Side-chain recognition between a nanobody and a FliN-like domain protein

The target was the flagellar motor switch protein FliN-like C-terminal domain-containing protein from Bacteroidota.

Target sequence: MSGSGGGEYVPPQRAKFDCETSQIITILSSIDLVVLKKLSVENILEIEIGKNEALIVLNADGEIIGSIVHPSTADIIECIKIGNHYEAEIIEINYPACKVKIKRS

Starting nanobody, numbered sequentially along the chain: EVQLVESGGGLVQPGGSLRLSCAASGFDFDLREMSWVRQAPGKGLEWVATINPYTLSTDYVDSVKGRFTISRDNAKKSLYLQMNSLRAEDTAVYYCARTIRTGNTVGYRGQGTLVTVSS

A model of the two together, with the target as the first chain:
């Protein structure tokens, strides 16, 4: 029986965030439920930097839906500051939760 | 509440220059991409220029490249459009707008300032 012990422990390596290609799936934080009720799966939302270096998510009318809190938040902010733009596609709504996929737009 | 107030329009001869200004309040201007859009008589809105709040990089519709310059002053919460070598086709109401790439910027524009280019 093979013991597969020796070489398989590798400490978790945080994946590098690539401004051009990385994608993230996360649940929105601090959701405005009134605004969420106007939205549907496949809607495309805008991501901007808000006050205090928060990532805020806006609908097409510029209303804030919520924010992004994620280990890659700082990386996304750095990418925006050098000229990249990001969008959040709603992939699932399980009221009051909203799951989005974030990618460069 | 978001307010955008455009000024600096007027009557100018072809080949002339004008500088438009936009005073912004009610939002974090220094964090927002801003645009100028215009509406010629009898036509829809046309995007003119955009400026990034971080890199200050700019982009223009082809018809104004080399003639118009967008700029911003984040401390004064002001957006500007320097318009040189004006042509009759530049006649329009010019609007300052907060850029929303996933939608239209129409819902976040001011009242506009009229630019008339005429002999």
């Amino acid at each position: 029986m093979s013991g597969s012990g020796g070489g398989e422990y590798v400490p978790p390596q945080r994946a590098k965030f690539d401004c051009e290609t990385s994608q993230i799936i996360t649940i929105l934080s601090s959701i405005d439920l009134v605004v969420l009720k106007k939205l549907s799966v496949e809607n495309i939302l805008e991501i901007e930097i808000g006050k205090n270096e928060a990532l805020i998510v806006l609908n097409a009318d510029g209303e804030i839906i919520g924010s992004i809190v994620h280990p890659s938040t700082a990386d996304i902010i750095e990418c925006i500051k050098i000229g990249n733009h990001y969008e959040a596609e709603i992939i699932e709504i399980n009221y009051p939760a909203c799951k989005v996929k974030i990618k460069r737009s | 509440e978001v307010q955008l107030v455009e000024s600096g329009g007027g009557l100018v001869q072809p080949g002339g220059s004008l500088r438009l200004s936009c005073a912004a309040s009610g939002f974090d201007f220094d964090l927002r991409e801003m645009s100028w859009v215009r509406q010629a008589p009898g036509k829809g809105l046309e995007w003119v220029a955009t400026i990034n709040p971080y890199t200050l990089s700019t982009d223009y519709v082809d018809s104004v490249k080399g003639r118009f310059t967008i700029s911003r002053d984040n401390a004064k919460k002001s957006l500007y459009l320097q318009m040189n070598s004006l042509r009759a086709e530049d006649t329009a109401v010019y609007y300052c707008a907060r850029t929303i790439r996933t939608g239209n910027t129409v819902g976040y524009r001011g009242q506009g300032t009229l630019v008339t280019v005429s002999s």

However plausible they seem, the structures and binding effects described here were computed, not measured.

Mutant 1. The mutation I100R, in CDR3 of the nanobody, made predicted binding much weaker. Ile100 had rested against the target's Ala60, whereas the arginine mutant could not be placed reliably on the target. A long, charged side chain was probably a poor partner for the small methyl group of alanine. The starting design remained the incumbent, the best design so far.

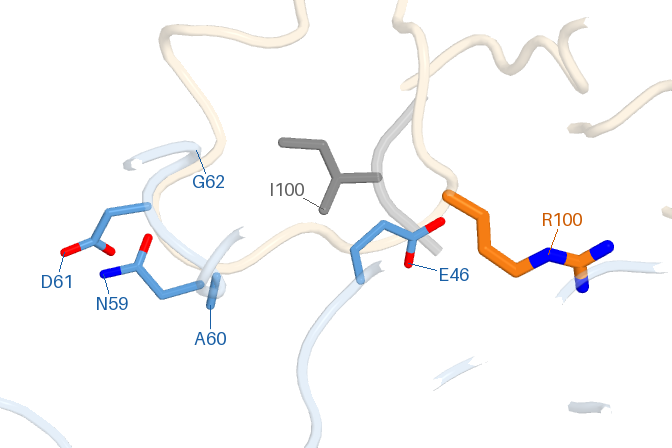
I100R near target residues Ala60, Asp61 and Gly62, with the old side chain in gray, the new one in orange and the target's residues in blue. The close-ups each come from a single predicted structure, whose polar contacts are dashed; some don't hold up in repeat predictions, and the text doesn't count them.

Mutant 2. D28Q, in CDR1, was predicted to destabilize the complex greatly. Asp28 had lain against the target's Lys51, and with glutamine no dependable binding geometry emerged. Although no salt bridge was modelled there, a short, negatively charged side chain may have suited the neighboring lysine better than a longer, neutral amide. Asp28 was retained.

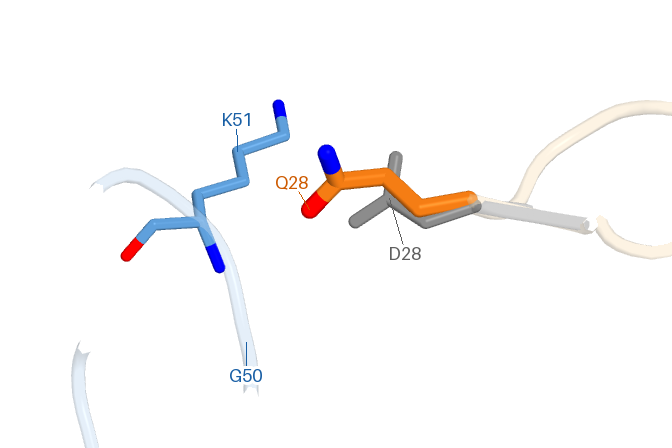
D28Q beside Gly50 and Lys51 of the target.

Mutant 3. With R101L in CDR3, the nanobody was a far poorer predicted binder. Arg101 had both packed against and hydrogen-bonded to the target's His85, while its backbone bonded to the target's Glu46. The mutant's position on the target was uncertain. Leucine has neither the reach nor the side-chain donors of arginine, which may explain the loss, and it was rejected.

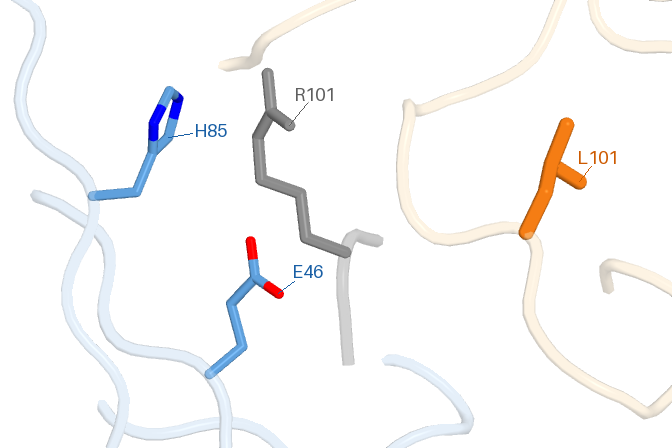
R101L laid onto the earlier design's pose, with target residues Glu46 and His85.

Mutant 4. Predicted binding was much weaker after T102F, also in CDR3. Thr102 had sat along the target strand formed by Ile44, Leu45 and Glu46, making a backbone hydrogen bond to Glu46. Phenylalanine yielded no trustworthy model of the complex. Although this stretch is partly hydrophobic, a rigid aromatic ring was perhaps too bulky to lie against it. The incumbent stood.

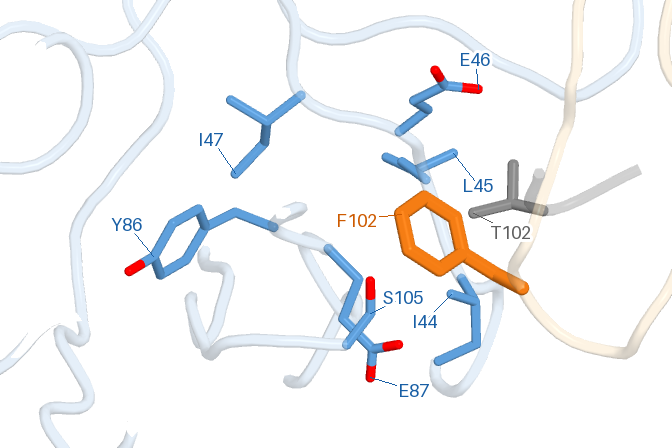
T102F with target residues including Ile44, Leu45, Glu46 and Tyr86.

Mutant 5. The CDR3 mutation Y108F left predicted binding essentially unchanged. Tyr108 had leaned on the target's Asp61 and Gly62 and hydrogen-bonded to their backbone; phenylalanine, lacking the hydroxyl, only grazed Asp61. Those contacts apparently contributed little, as can happen when a hydrogen bond to a partner merely replaces one to water. With no advantage evident, tyrosine was kept.

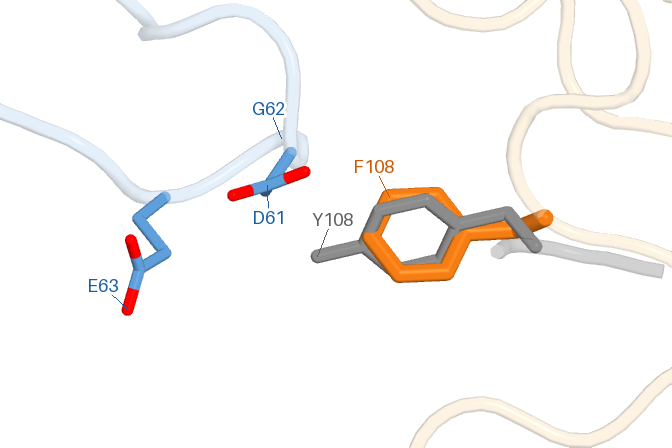
Y108F next to Asp61, Gly62 and Glu63 of the target.

Mutant 6. L31N, in CDR1, gave a poorer predicted binder. Leu31 had covered the target's Gly50, but the asparagine mutant had no well-defined placement. Glycine leaves the backbone of a strand open to close approach, and a nonpolar side chain probably covered that surface better than a polar amide in need of hydrogen-bond partners. The mutation was dropped.

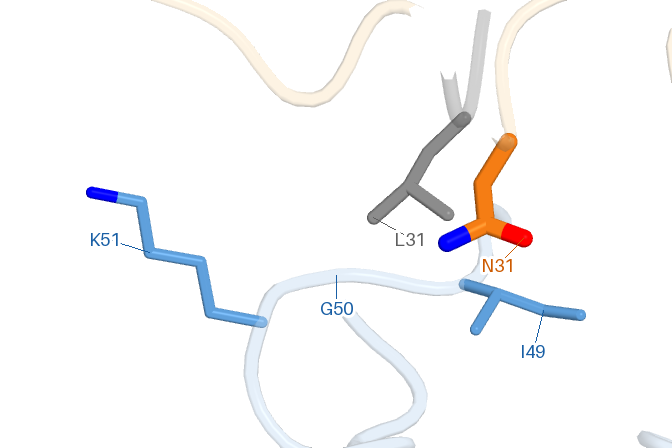
L31N alongside target residues Ile49, Gly50 and Lys51.

Mutant 7. G107L, in CDR3, was predicted to stabilize the complex. Gly107 had made no lasting contact, whereas leucine reached the target loop at Asp61 and Gly62. Other contacts shifted too: the binder's Ile100 gained packing against the target's Glu46, while Glu33 lost its hydrogen bond to target His85, Arg101 its backbone bond to Glu46, and Tyr108 its packing against Asp61. The new packing, perhaps helped by a less flexible loop, seemed to outweigh these losses. This mutant became the incumbent.

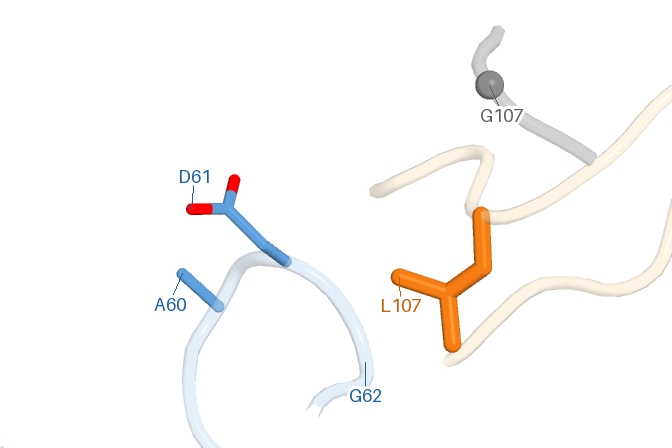
G107L with target residues Ala60, Asp61 and Gly62, the old binder laid onto the new pose.

Mutant 8. Introducing R101Y into CDR3 of the new incumbent made predicted binding far weaker. In this background Arg101 only brushed the target's Glu46, yet with tyrosine the complex could not be modelled with any certainty. So light a contact did not explain so large an effect, although arginine's positive charge near an acidic residue may have mattered. Arginine stayed.

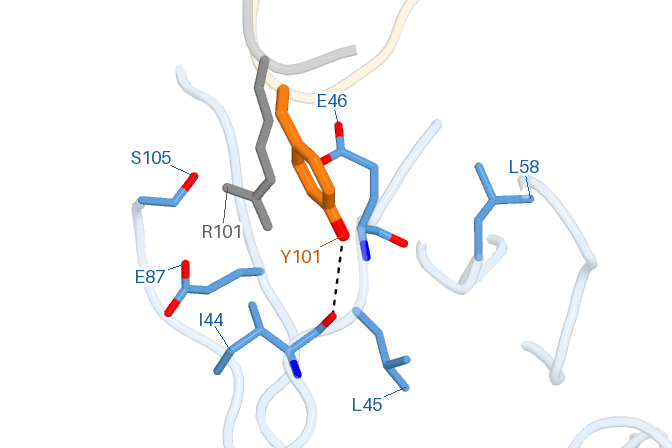
R101Y among target residues including Ile44, Leu45, Glu46 and Leu58.

Mutant 9. T102L, in CDR3, produced a better predicted binder. In the incumbent carrying G107L, Thr102 no longer held a consistent contact with the target. Leucine lay against the target's Ile44, Leu45 and Glu46, extended to Asn59 and Ala60, and restored the backbone hydrogen bond to Glu46. A medium-sized aliphatic side chain appeared to fit where phenylalanine had not, though the two were tested in different backgrounds. T102L was carried forward with G107L.

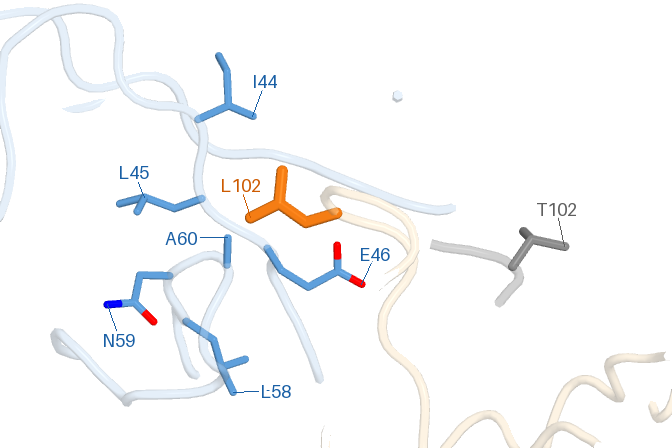
T102L with target residues Ile44 to Glu46 and Leu58 to Ala60, the old binder laid onto the new pose.

Mutant 10. R101L, now tested in a CDR3 containing Leu102 and Leu107, was predicted to destabilize the complex severely. The incumbent's Arg101 packed against the target's His85, and the mutant again lacked a credible binding mode. The neighboring mutations had evidently not made arginine dispensable, suggesting a need for its long, charged side chain that neither leucine nor tyrosine met. The incumbent was unchanged.

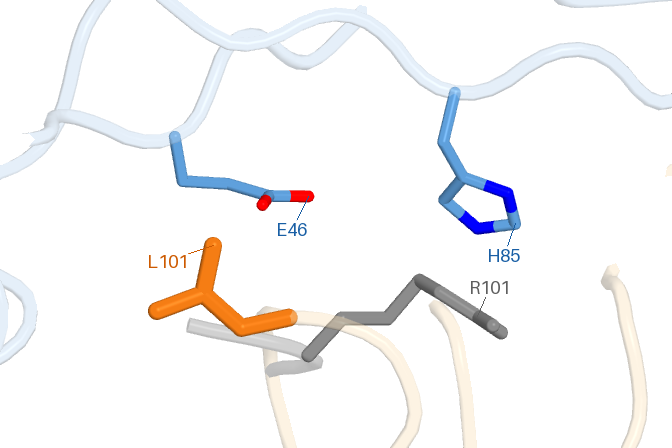
R101L near Glu46 and His85 of the target.

Mutant 11. Predicted binding was weaker with L102K in CDR3. Leu102 had bridged the target's Ile44 to Glu46 segment and its Asn59 and Ala60, but lysine maintained neither this packing nor the backbone bond to Glu46. Despite lysine's long hydrocarbon stem, the cost of removing water from its charged tip probably kept it out of the site. Leu102 was retained.

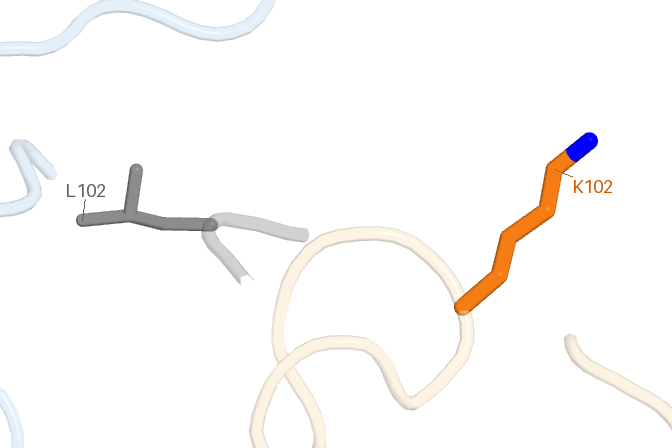
L102K, with the old binder laid onto the new pose and no target residue near enough to be drawn.

Mutant 12. The CDR2 mutation T55N made the nanobody a poorer predicted binder. Thr55 had packed against the target's Ile82, in a helix, and asparagine exchanged that contact for a hydrogen bond to the same residue's backbone. The new bond apparently did not repay the loss of threonine's compact, methyl-bearing surface against isoleucine. The mutation was not kept.

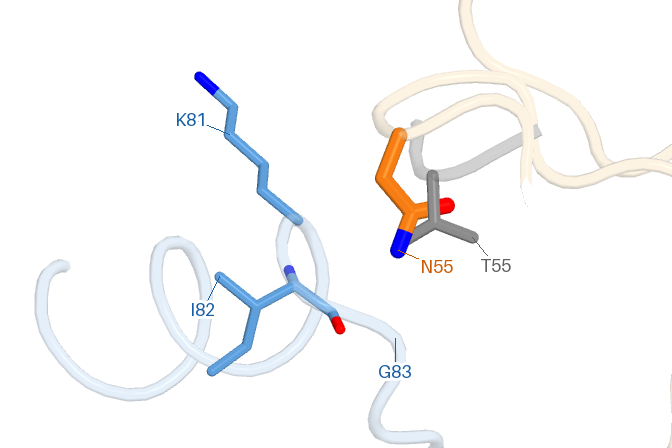
T55N beside target residues Lys81, Ile82 and Gly83.

Mutant 13. L31I, in CDR1, was predicted to destabilize the complex. Where leucine had rested on the target's Gly50, isoleucine made only glancing contact with Ile49 and Gly50. The two side chains are nonpolar isomers, but isoleucine branches closer to the backbone. Together with L31N, this suggested that the position needed leucine's shape as well as its hydrophobicity, and Leu31 stayed.

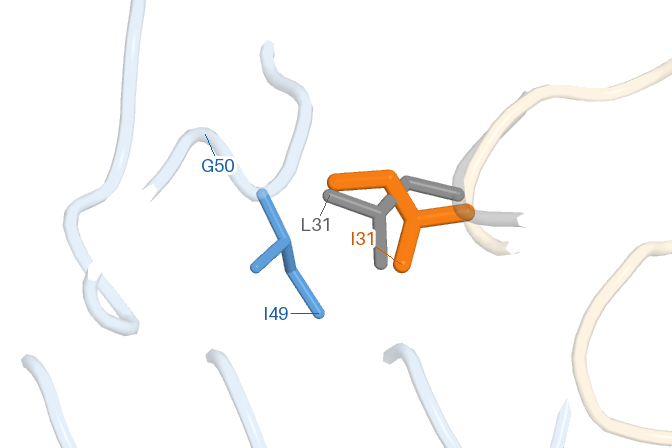
L31I with Ile49 and Gly50 of the target.

Mutant 14. A far poorer predicted binder resulted from T55Q in CDR2. Glutamine packed against the target's Ile82 just as threonine had, so the contacts did not account for the difference. Since both amides fared worse than threonine, and the longer one more so, a small, branched side chain may have suited this position best. Thr55 remained.

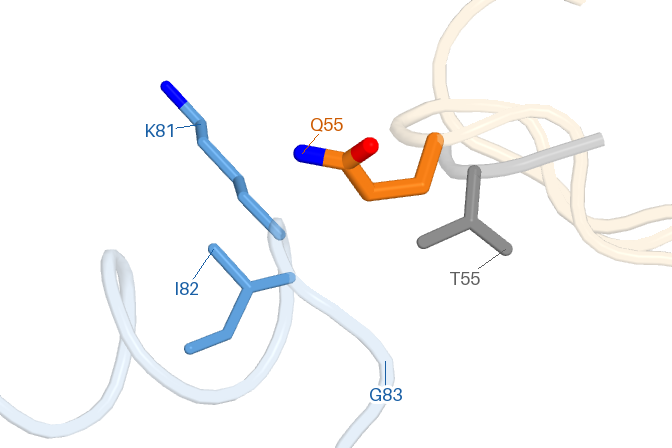
T55Q next to the target's Lys81, Ile82 and Gly83.

Mutant 15. After Y54L, in CDR2, predicted binding was much weaker. Tyr54 had spanned Ile49 on a target strand and Ile80 and Lys81 on a target helix; the leucine mutant could not be positioned convincingly. Leucine preserved nonpolar character but presumably lacked the broad, flat face needed to cover both elements at once. It was discarded.

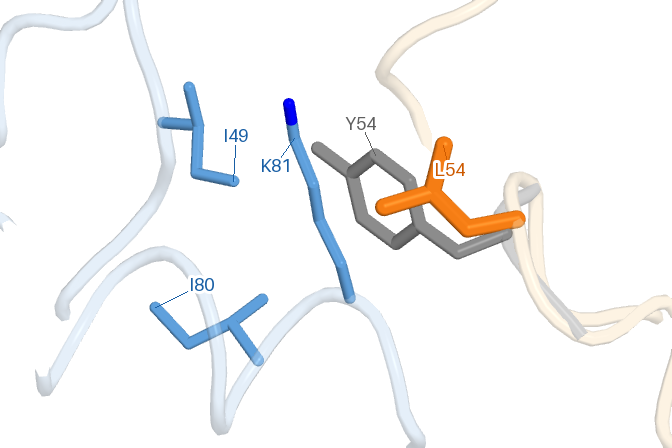
Y54L laid onto the earlier design's pose, with target residues Ile49, Ile80 and Lys81.

Mutant 16. N52H, also in CDR2, was predicted to destabilize the complex greatly. Asn52 had just reached the target's His85, and histidine skimmed Ile80, Gly83 and His85 without settling against any of them. These marginal contacts offered no clear explanation, though the larger ring may have disturbed the seating of the loop that carries the binder's Tyr54 and Thr55. Asparagine was kept.

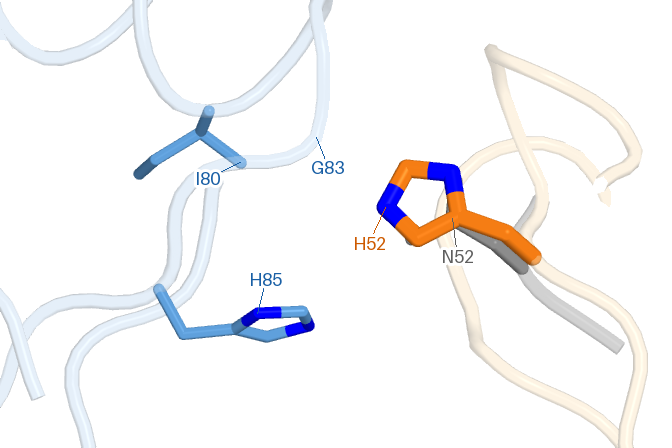
N52H near target residues Ile80, Gly83 and His85.

Mutant 17. R98N, at the base of CDR3, gave a much poorer predicted binder. Arg98 had formed a salt bridge with the target's Glu48, and the mutant's binding orientation was left unresolved. Asparagine is neutral and far shorter, so loss of the ion pair was the likeliest cause, even though the binder still carried Arg32, the other partner of Glu48. The incumbent held.

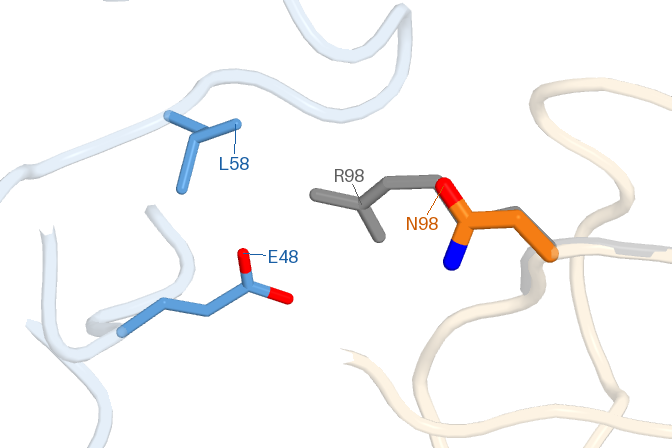
R98N laid onto the earlier design's pose, with Glu48 and Leu58 of the target.

Mutant 18. With Y54F in CDR2, predicted binding was stronger. Phenylalanine kept tyrosine's contacts with the target's Ile49, Ile80 and Lys81, and the binder's Leu31 gained packing against Ile49. Read alongside Y54L, this implied that the ring was the useful part, while the hydroxyl, which had no modelled hydrogen bond to the target, may have been a burden on a largely nonpolar patch. The mutation was adopted.

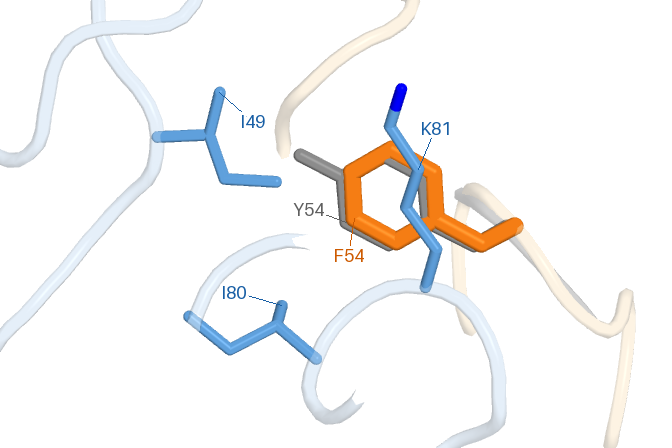
Y54F with target residues Ile49, Ile80 and Lys81.

The best design overall combined Y54F, T102L and G107L. It was a far better predicted binder than the starting nanobody, and its interface was modelled with confidence.

Final sequence: EVQLVESGGGLVQPGGSLRLSCAASGFDFDLREMSWVRQAPGKGLEWVATINPFTLSTDYVDSVKGRFTISRDNAKKSLYLQMNSLRAEDTAVYYCARTIRLGNTVLYRGQGTLVTVSS

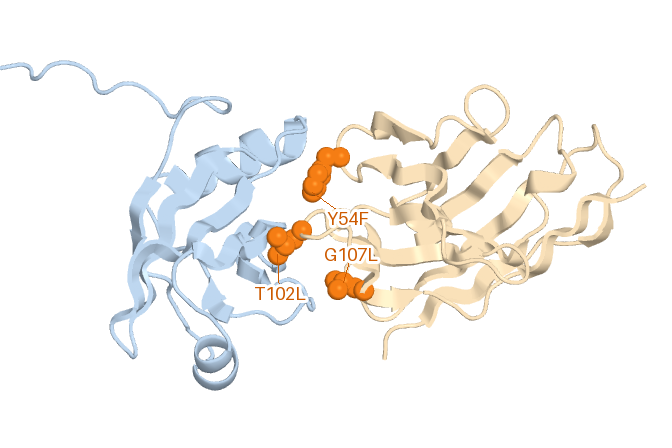
The whole final complex, with the target in pale blue, the binder in pale orange and the side chains that differ from the start as orange spheres.

For this target, the predictions favored nonpolar side chains of particular shapes. The binder did best with phenylalanine at 54, across the target's Ile49, Ile80 and Lys81, and leucine at 31, also against Ile49. In CDR3, leucine at 102 joined the target's Ile44 to Glu46 strand with Asn59 and Ala60, leucine at 107 covered Gly62, and isoleucine at 100 lay against Glu46. A compact threonine at 55 suited the target's Ile82.

The favored design also kept its charged contacts: Arg98 and Arg32 paired with the target's Glu48, Arg101 lay against its His85, and Asp28 against its Lys51. Arg32 and Thr105 hydrogen-bonded to the target backbone at Ile49 and Ala60, respectively, although neither was tested by mutation. The hydroxyl of the binder's Tyr108 appeared dispensable.

The predictions argued against removing the binder's charges at 28, 98 or 101, placing a positive charge at 100 or 102, putting amides at 31 or 55, or introducing rings at 52 or 102. Hydrophobicity alone was not enough for predicted binding: isoleucine could not stand in for leucine at 31, nor leucine for an aromatic ring at 54.